Scientist: This site on GrlR, from Propionispira, mixes exposed strands with loops, and greasy side chains with acidic ones. How can an antibody Fv cover the former while accommodating the latter?

The target is MEKSLWSVDFHSHDLSFGSGIVAFIENTVVGGDLSFYYVGTYSEKNDELSATVTITQFSPGISVFGQLKECTVIITGKRENSKISFSGYVDQHPELEVVAYMEKLTNI

The starting Fv is VH: QVQLVQSGGGLVKPGGSLRLSCAASGFTYKFIFASWIRQAPGKGLEWVSDIIVEGWNAEYADFVKGRLTISRDNVKNSMYLHMNSLRVEDTAVYYCARGRFYFSVWGQGTLVTVSA VL: EIVMTQSPGTLSLSPGETATLSCRASQMGETPITAWYQQRRGQAPRLLIYGASKRYTDTPDRFRGSGSGTDFILTISRLEPEDFAVYYCQYRYASSITFGQGTKLEIK

Predicted complex (target, then binder):
């Protein structure tokens, strides 16, 4: 996957949604929103993406996963041109699922 | 207190149609994945389809594409499996379940029998 | 397409004994998402183990999952009468879910 910057909009079970920015840099994915930063690794095969991302609170706020201040999300997704749709679950709480929609902003 | 209550099912001839229903309580389908899984008599589990949160397309197993369609009604908080062009090999108990990755809550199952 | 093969097909044991159930995927996915389910006669399946080794809510500690890659094991120690049921493994590869054919654990 090319070095690039993406917007992300994400939604979770009965919780509020959020928006953030994500960068793909080699095999690493990094990003953040108003309250949380994201660090993880990803792989891509045949337009399918897999990622393991740790989401950590750095300022006060409520995540789409309620009161969790740090969690690891297991993610799978599919790329169609400049858009990615992905879904995932919290590793320690598999009933907490998320969907996200990403749009490419620019190459880096 | 999360529950899935199923209805529909019954006996139908090959080529016929049925609609299975799955009503949820204790959570809202609008923002969560839900799935259909079937089990032929005396056989194992087979994943059929899932329906995804608003704005996300449904996914189907290859053996049912074009014949079975999943949908939901957010007002009734219910999921449906629309079954068309049914075959004898579609005879099974059909379960609805919450989730896409792990099926943490299951409905009670609904028997569909396809017989001449 | 991934095939999940469980062994043995049937396992005959007495209460108090230890059961070992095996599950093999025909190929390794990028993000192996695995689970074990119990189905008692006349009932819907019940999630026991997720993420290869993590017990889901209310799963007794005598149920232990292990394994990685393509090989997964469910061990049930100190068998209780209610443990005699059919067990299914699950593997998610890409966008689809495959179950093993089941292992029937029956009372000797």
């Amino acid at each position: 996957m090319e070095k690039s910057l993406w917007s992300v909009d994400f939604h979770s079970h009965d919780l509020s949604f959020g928006s953030g920015i994500v960068a793909f840099i080699e095999n690493t994915v990094v990003g953040g929103d108003l309250s949380f930063y994201y660090v993880g690794t990803y792989s891509e095969k045949n337009d399918e993406l897999s990622a393991t991302v740790t989401i950590t609170q750095f300022s006060p706020g409520i995540s789409v996963f309620g009161q969790l201040k740090e969690c690891t999300v297991i993610i799978t997704g599919k790329r169609e041109n400049s858009k990615i749709s992905f879904s995932g679950y919290v590793d320690q709480h598999p009933e907490l699922e998320v969907v996200a929609y990403m749009e490419k902003l620019t190459n880096i | 207190q999360v529950q899935l209550v199923q209805s529909g099912g019954g006996l139908v001839k090959p080529g016929g149609s049925l609609r299975l229903s799955c009503a949820a309580s204790g959570f809202t389908y609008k923002f969560i994945f839900a799935s259909w899984i079937r089990q032929a008599p005396g056989k194992g589990l087979e994943w059929v389809s899932d329906i995804i949160v608003e704005g996300w397309n449904a996914e189907y197993a290859d053996f049912v594409k074009g014949r079975l369609t999943i949908s939901r009604d957010n007002v009734k908080n219910s999921m449906y499996l629309h079954m068309n062009s049914l075959r004898v090999e579609d005879t099974a108990v059909y379960y609805c379940a919450r989730g896409r990755f792990y099926f943490s809550v299951w409905g009670q199952g609904t028997l569909v029998t396809v017989s001449a | 397409e991934i095939v999940m093969t469980q062994s043995p097909g049937t396992l005959s044991l007495s209460p108090g004994e230890t059961a070992t159930l095996s599950c093999r995927a025909s190929q390794m996915g990028e993000t192996p998402i695995t689970a074990w389910y119990q189905q008692r006669r006349g009932q819907a399946p019940r999630l026991l183990i997720y993420g290869a080794s993590k017990r889901y809510t209310d799963t007794p500690d005598r149920f232990r999952g292990s394994g990685s890659g393509t090989d997964f094991i469910l061990t049930i120690s100190r068998l209780e009468p209610e443990d005699f049921a059919v067990y299914y493994c699950q593997y998610r590869y890409a966008s689809s879910i495959t179950f093993g054919q089941g292992t029937k654990l029956e009372i000797k």

Colleague: Structures and binding effects here are model predictions, so experiments might disagree. Numbering is sequential along each chain, and residues without VH or VL belong to the target. Each design is compared with the reference, the best so far.

Scientist: What do VH I32L, VL I33M and VL A94V do?

Colleague: They give a predicted gain and become the reference. In CDR-H1, VH L32 keeps H13 and reaches E97, V98 and V99. VL M33 in CDR-L1 settles against I74 and Y89, and VL V94 in CDR-L3 against E48. Closer nonpolar fit probably helps, although VH W56 in CDR-H2 loses contacts.

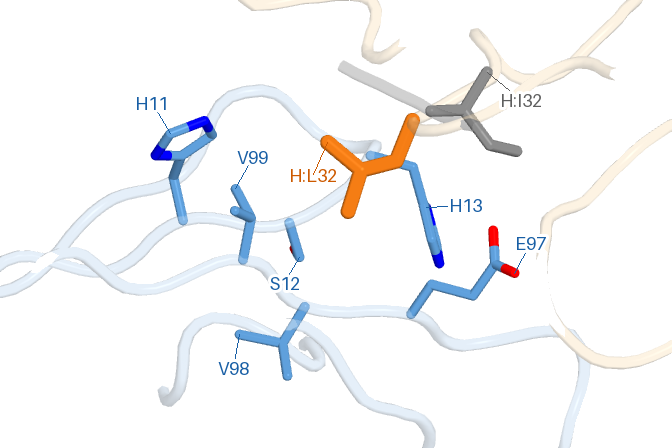
VH I32L near H13, E97, V98 and V99, with the old side chain gray, the new orange and target residues blue. Throughout, dashed lines are the polar contacts of just the one model drawn; the description keeps to bonds found in a majority of the models.

Scientist: And VH Y29K, E54Y and R98H with VL Y50T?

Colleague: A large predicted loss. VH Y54 in CDR-H2 meets L15, and VH K29 in CDR-H1 only grazes D14. Backbone hydrogen bonds disappear from VH R98 in CDR-H3 to E95 and from framework VL Y50 to D91, perhaps because the replacements are too short.

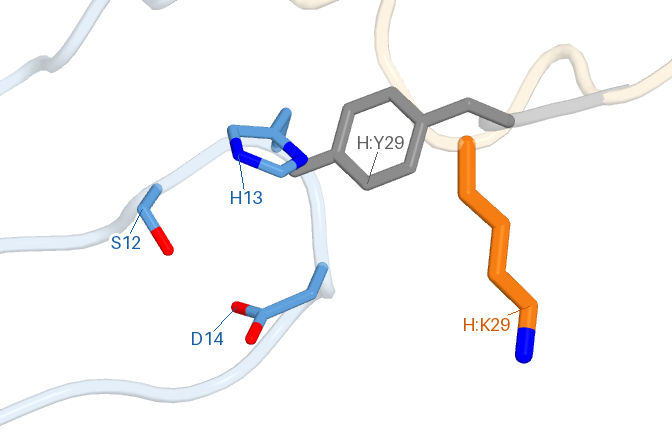
VH Y29K near S12, H13 and D14.

Scientist: What about VH Y29R and VL E30N?

Colleague: The pair is predicted to be advantageous and is carried forward. VH R29 rests against D14, which tyrosine only brushed. In CDR-L1, VL N30 trades a hydrogen bond to S43 for contact with S50. Both changes make the binder more positive, which may suit nearby D14 and E48.

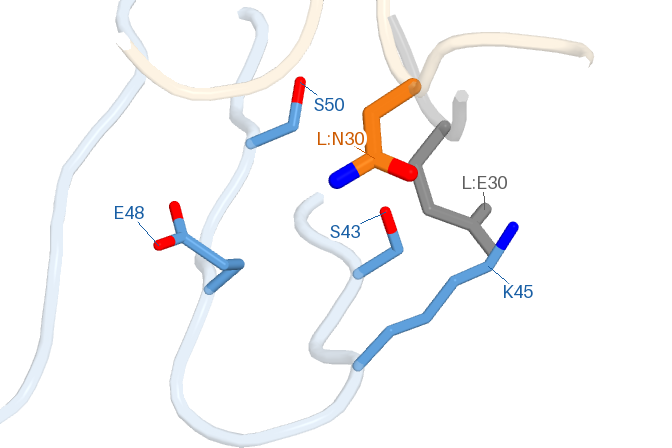
VL E30N near S43, K45, E48 and S50.

Scientist: Suppose we take VH R29E and F31I with VL M33G and K54N?

Colleague: That is predicted to be severely damaging. VH E29 puts like charge near D14, VL G33 abandons I74, T76 and Y89, and CDR-L2 loses the salt bridge from VL K54 to D91. Any of these could matter. VH I31, like the phenylalanine, merely skims H13.

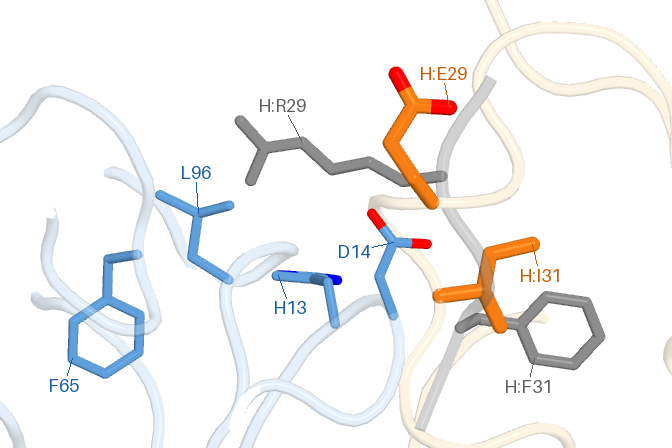
VH R29E and F31I near H13 and D14.

Scientist: How do VH F33Y and G99V fare with VL T31S?

Colleague: The predicted loss is large. VH V99 in CDR-H3 reaches E97, but VH Y33 gives up S87 and E97, and VH L32 leaves V98 and V99. The extra bulk may crowd this strand. VL S31 also drops threonine's hydrogen bond to S50 and its contact with I74.

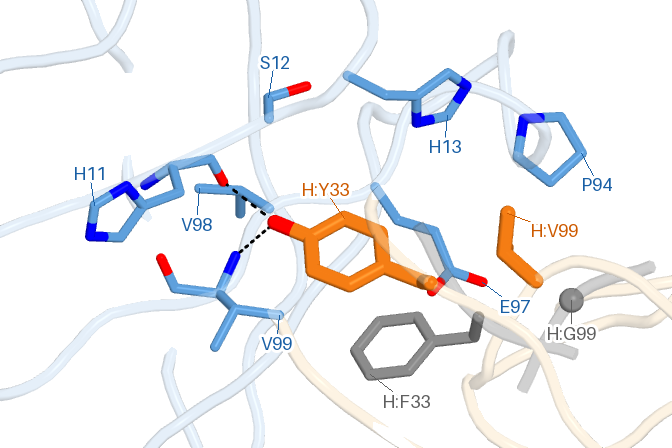
VH F33Y and G99V near H13, E97, V98 and V99.

Scientist: Then VH L32A, N57P and Y102R with VL Y50V?

Colleague: These are predicted to be heavily damaging. VH A32 touches H13 instead of E97 through V99, and VH P57 loses a faint contact with Y101. In CDR-H3, VH R102 swaps a hydrogen bond to Y89 for one to the P94 backbone, while VL V50 retains P94. The binding pose shifts, making blame hard to assign.

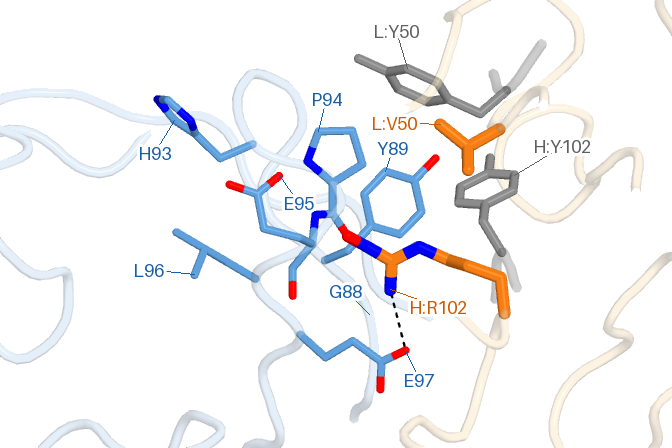
VH Y102R and VL Y50V near Y89, P94 and E97.

Scientist: What of VH L32I and Y102P with VL K54R?

Colleague: They are predicted to be tolerated, so the reference stands. VH I32 moves toward S12 and H13, and VL R54 preserves the D91 salt bridge. VH P102 still lies against Y89 and P94 without hydrogen bonding, suggesting that nonpolar contact may suffice there.

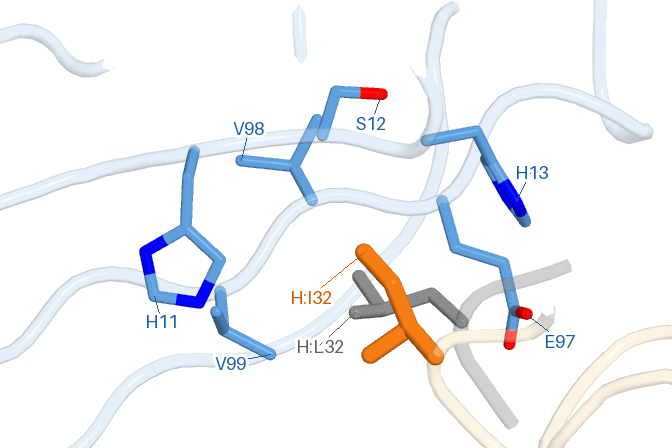
VH L32I near S12, H13, E97, V98 and V99.

Scientist: And VH R100V with VL N30I?

Colleague: A predicted loss. VL I30 spreads from S50 toward S43, K45 and E48, but this mostly polar surface may suit it poorly. VH V100 in CDR-H3 keeps the backbone hydrogen bond to E97 and loses arginine's bond to S87. VH L32 also withdraws from E97 through V99.

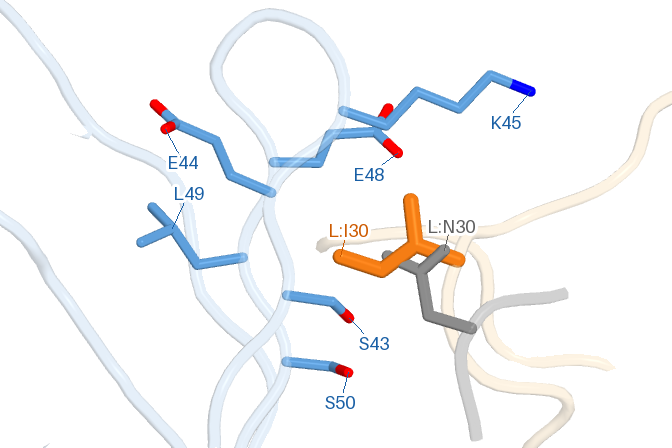
VL N30I near S43, K45, E48 and S50.

Scientist: Where do VH I52N and Y102F with VL G29V lead?

Colleague: To a predicted gain and a new reference. VH F102 holds Y89 and P94 without the hydroxyl. VH N52 in CDR-H2 remains marginal, and VL V29 in CDR-L1 makes no lasting contact. Elsewhere, VH R29 picks up H13, VH L32 adds S12 and VH W56 regains V99. The changed residues' own contacts don't explain the gain.

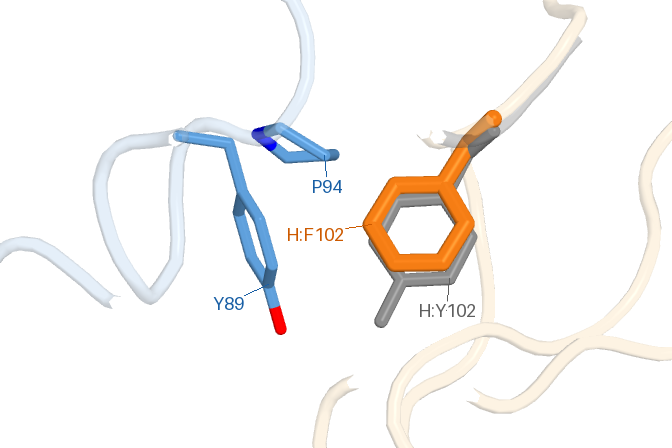
VH Y102F near Y89 and P94.

Scientist: How about VH F27Y, F101H and S104L with VL S95D?

Colleague: This design is predicted to be advantageous and takes over as the reference. In CDR-H3, VH H101 keeps phenylalanine's contacts with S87, G88, Y89 and E97 while adding hydrogen bonds to S87, E97 and the G88 backbone. A flat, polar ring plausibly suits this exposed sheet. VH L104 newly covers P94 and E95, and VL D95 in CDR-L3 forms a salt bridge with K78, so credit may be shared. VH Y27 stays clear of the target.

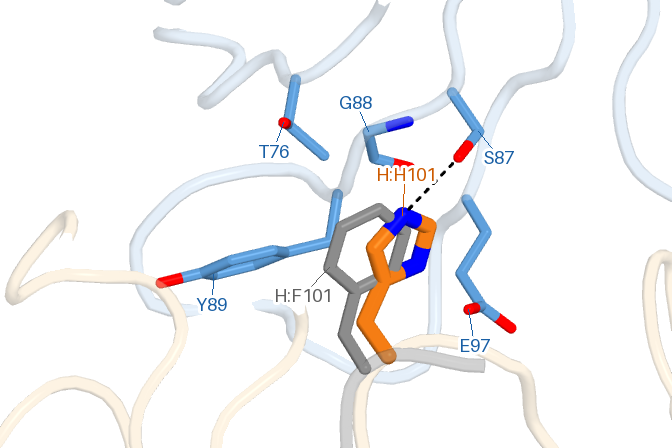
VH F101H near S87, G88, Y89 and E97.

Scientist: What happens with VH E54Y, W56H and H101Q?

Colleague: They bring a predicted loss. VH Y54 exchanges L15 for a hydrogen bond to H11, and VH H56 loses tryptophan's contacts with H11 and Y101. VH Q101 retains only Y89, so polarity without the ring seems unable to reproduce histidine's hydrogen bonds.

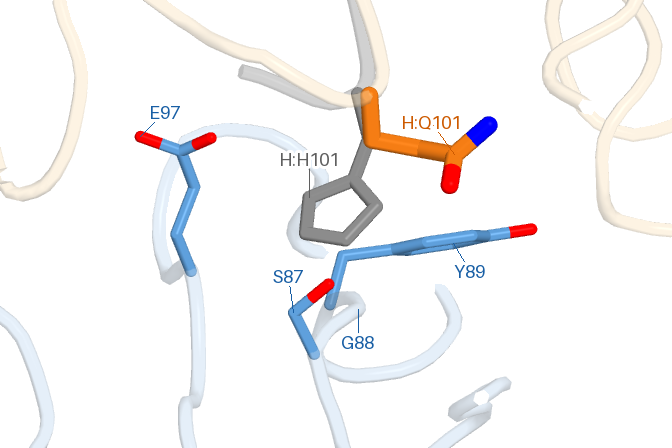
VH H101Q near S87, G88, Y89 and E97.

Scientist: And VH W56G with VL Y93G and D95S?

Colleague: The predicted effect is neutral, and the reference stays. Yet VH G56 leaves H11 and Y101, VL G93 loses E48 and a hydrogen bond to the N46 backbone, and the K78 salt bridge goes. VH R100 recovers a bond to S87, but the contacts hardly explain such tolerance. These side chains may be dispensable.

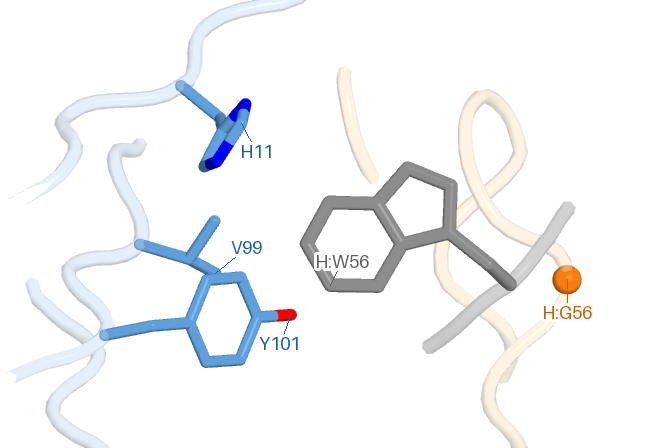
VH W56G near H11, V99 and Y101.

Scientist: What about VH K30S, F33L, G99N and L104V?

Colleague: The combination is predicted to be damaging. VH N99 gains a hydrogen bond to E97, but VH S30 loses the backbone bond to D14. VH L33 trades V98 for H13, VH V104 loses P94, and VH L32 slips off E97 and V98. Smaller nonpolar side chains may cover this region less well.

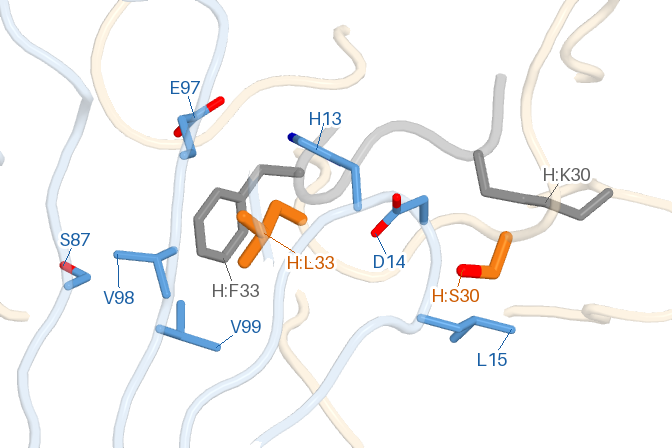
VH F33L and K30S near H13, D14, E97, V98 and V99.

Scientist: Consider VH R29K, W56L and H101V.

Colleague: There is a predicted loss. VH K29 makes a salt bridge with D14, while VH L56 loses H11 and Y101. VH V101 touches G88 and Y89 but has no polar side chain to bond with. Since a design lacking the tryptophan is tolerated, removing histidine is the likelier cause.

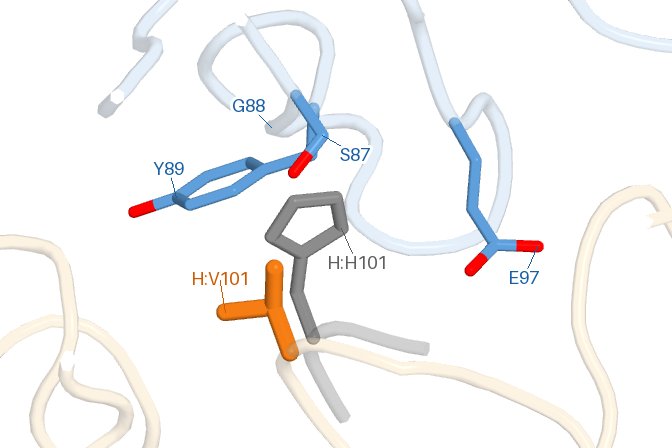
VH H101V near S87, G88, Y89 and E97.

Scientist: And VH V53L and W56G with VL P32N and M33G?

Colleague: These are predicted to be damaging. VH L53 loses L15, and VH G56 again makes no steady contact. VL N32 preserves proline's contact with I74 and backbone hydrogen bond to Y89. VL G33, however, vacates I74 through T76 and Y89. Both designs with this glycine lose ground, which points toward methionine's value without isolating it.

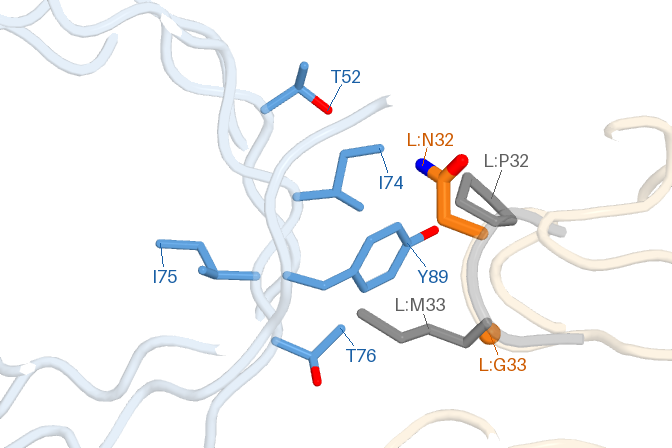
VL P32N and M33G near I74, I75, T76 and Y89.

Scientist: Which design is best overall, then?

Colleague: The one that introduces VH H101, with a large predicted gain over the start and a confidently modelled interface. It carries VH F27Y, Y29R, I32L, I52N, Y102F, F101H and S104L, plus VL G29V, E30N, I33M, A94V and S95D.

Its sequence is VH: QVQLVQSGGGLVKPGGSLRLSCAASGYTRKFLFASWIRQAPGKGLEWVSDINVEGWNAEYADFVKGRLTISRDNVKNSMYLHMNSLRVEDTAVYYCARGRHFFLVWGQGTLVTVSA VL: EIVMTQSPGTLSLSPGETATLSCRASQMVNTPMTAWYQQRRGQAPRLLIYGASKRYTDTPDRFRGSGSGTDFILTISRLEPEDFAVYYCQYRYVDSITFGQGTKLEIK

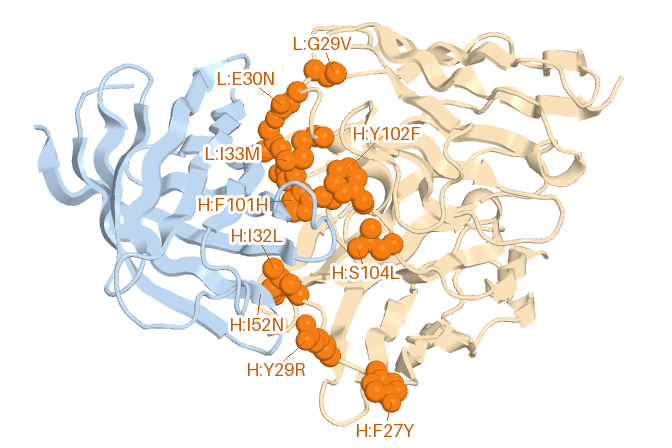
The whole final complex, with the target pale blue, the binder pale orange and side chains that differ from the start as orange spheres.

Scientist: What does this target want from a binder?

Colleague: The predictions favor a polar ring, histidine, at VH 101 against S87, G88, Y89 and E97. Around it they favor nonpolar cover: VH L32 and F33 along E97 through V99, VH F102 and L104 with VL Y50 around P94, and VL M33 over I74 through T76 and Y89. Positive side chains appear to suit VL 54 beside D91 and VH 29 near D14, whereas VH W56 and VL Y93 and D95 look negotiable.

Changes always come in groups, so individual credit remains an inference. Still, the predictions argue against replacing VH H101, enlarging VH G99, shrinking VL M33 or Y50, and placing an acid beside D14.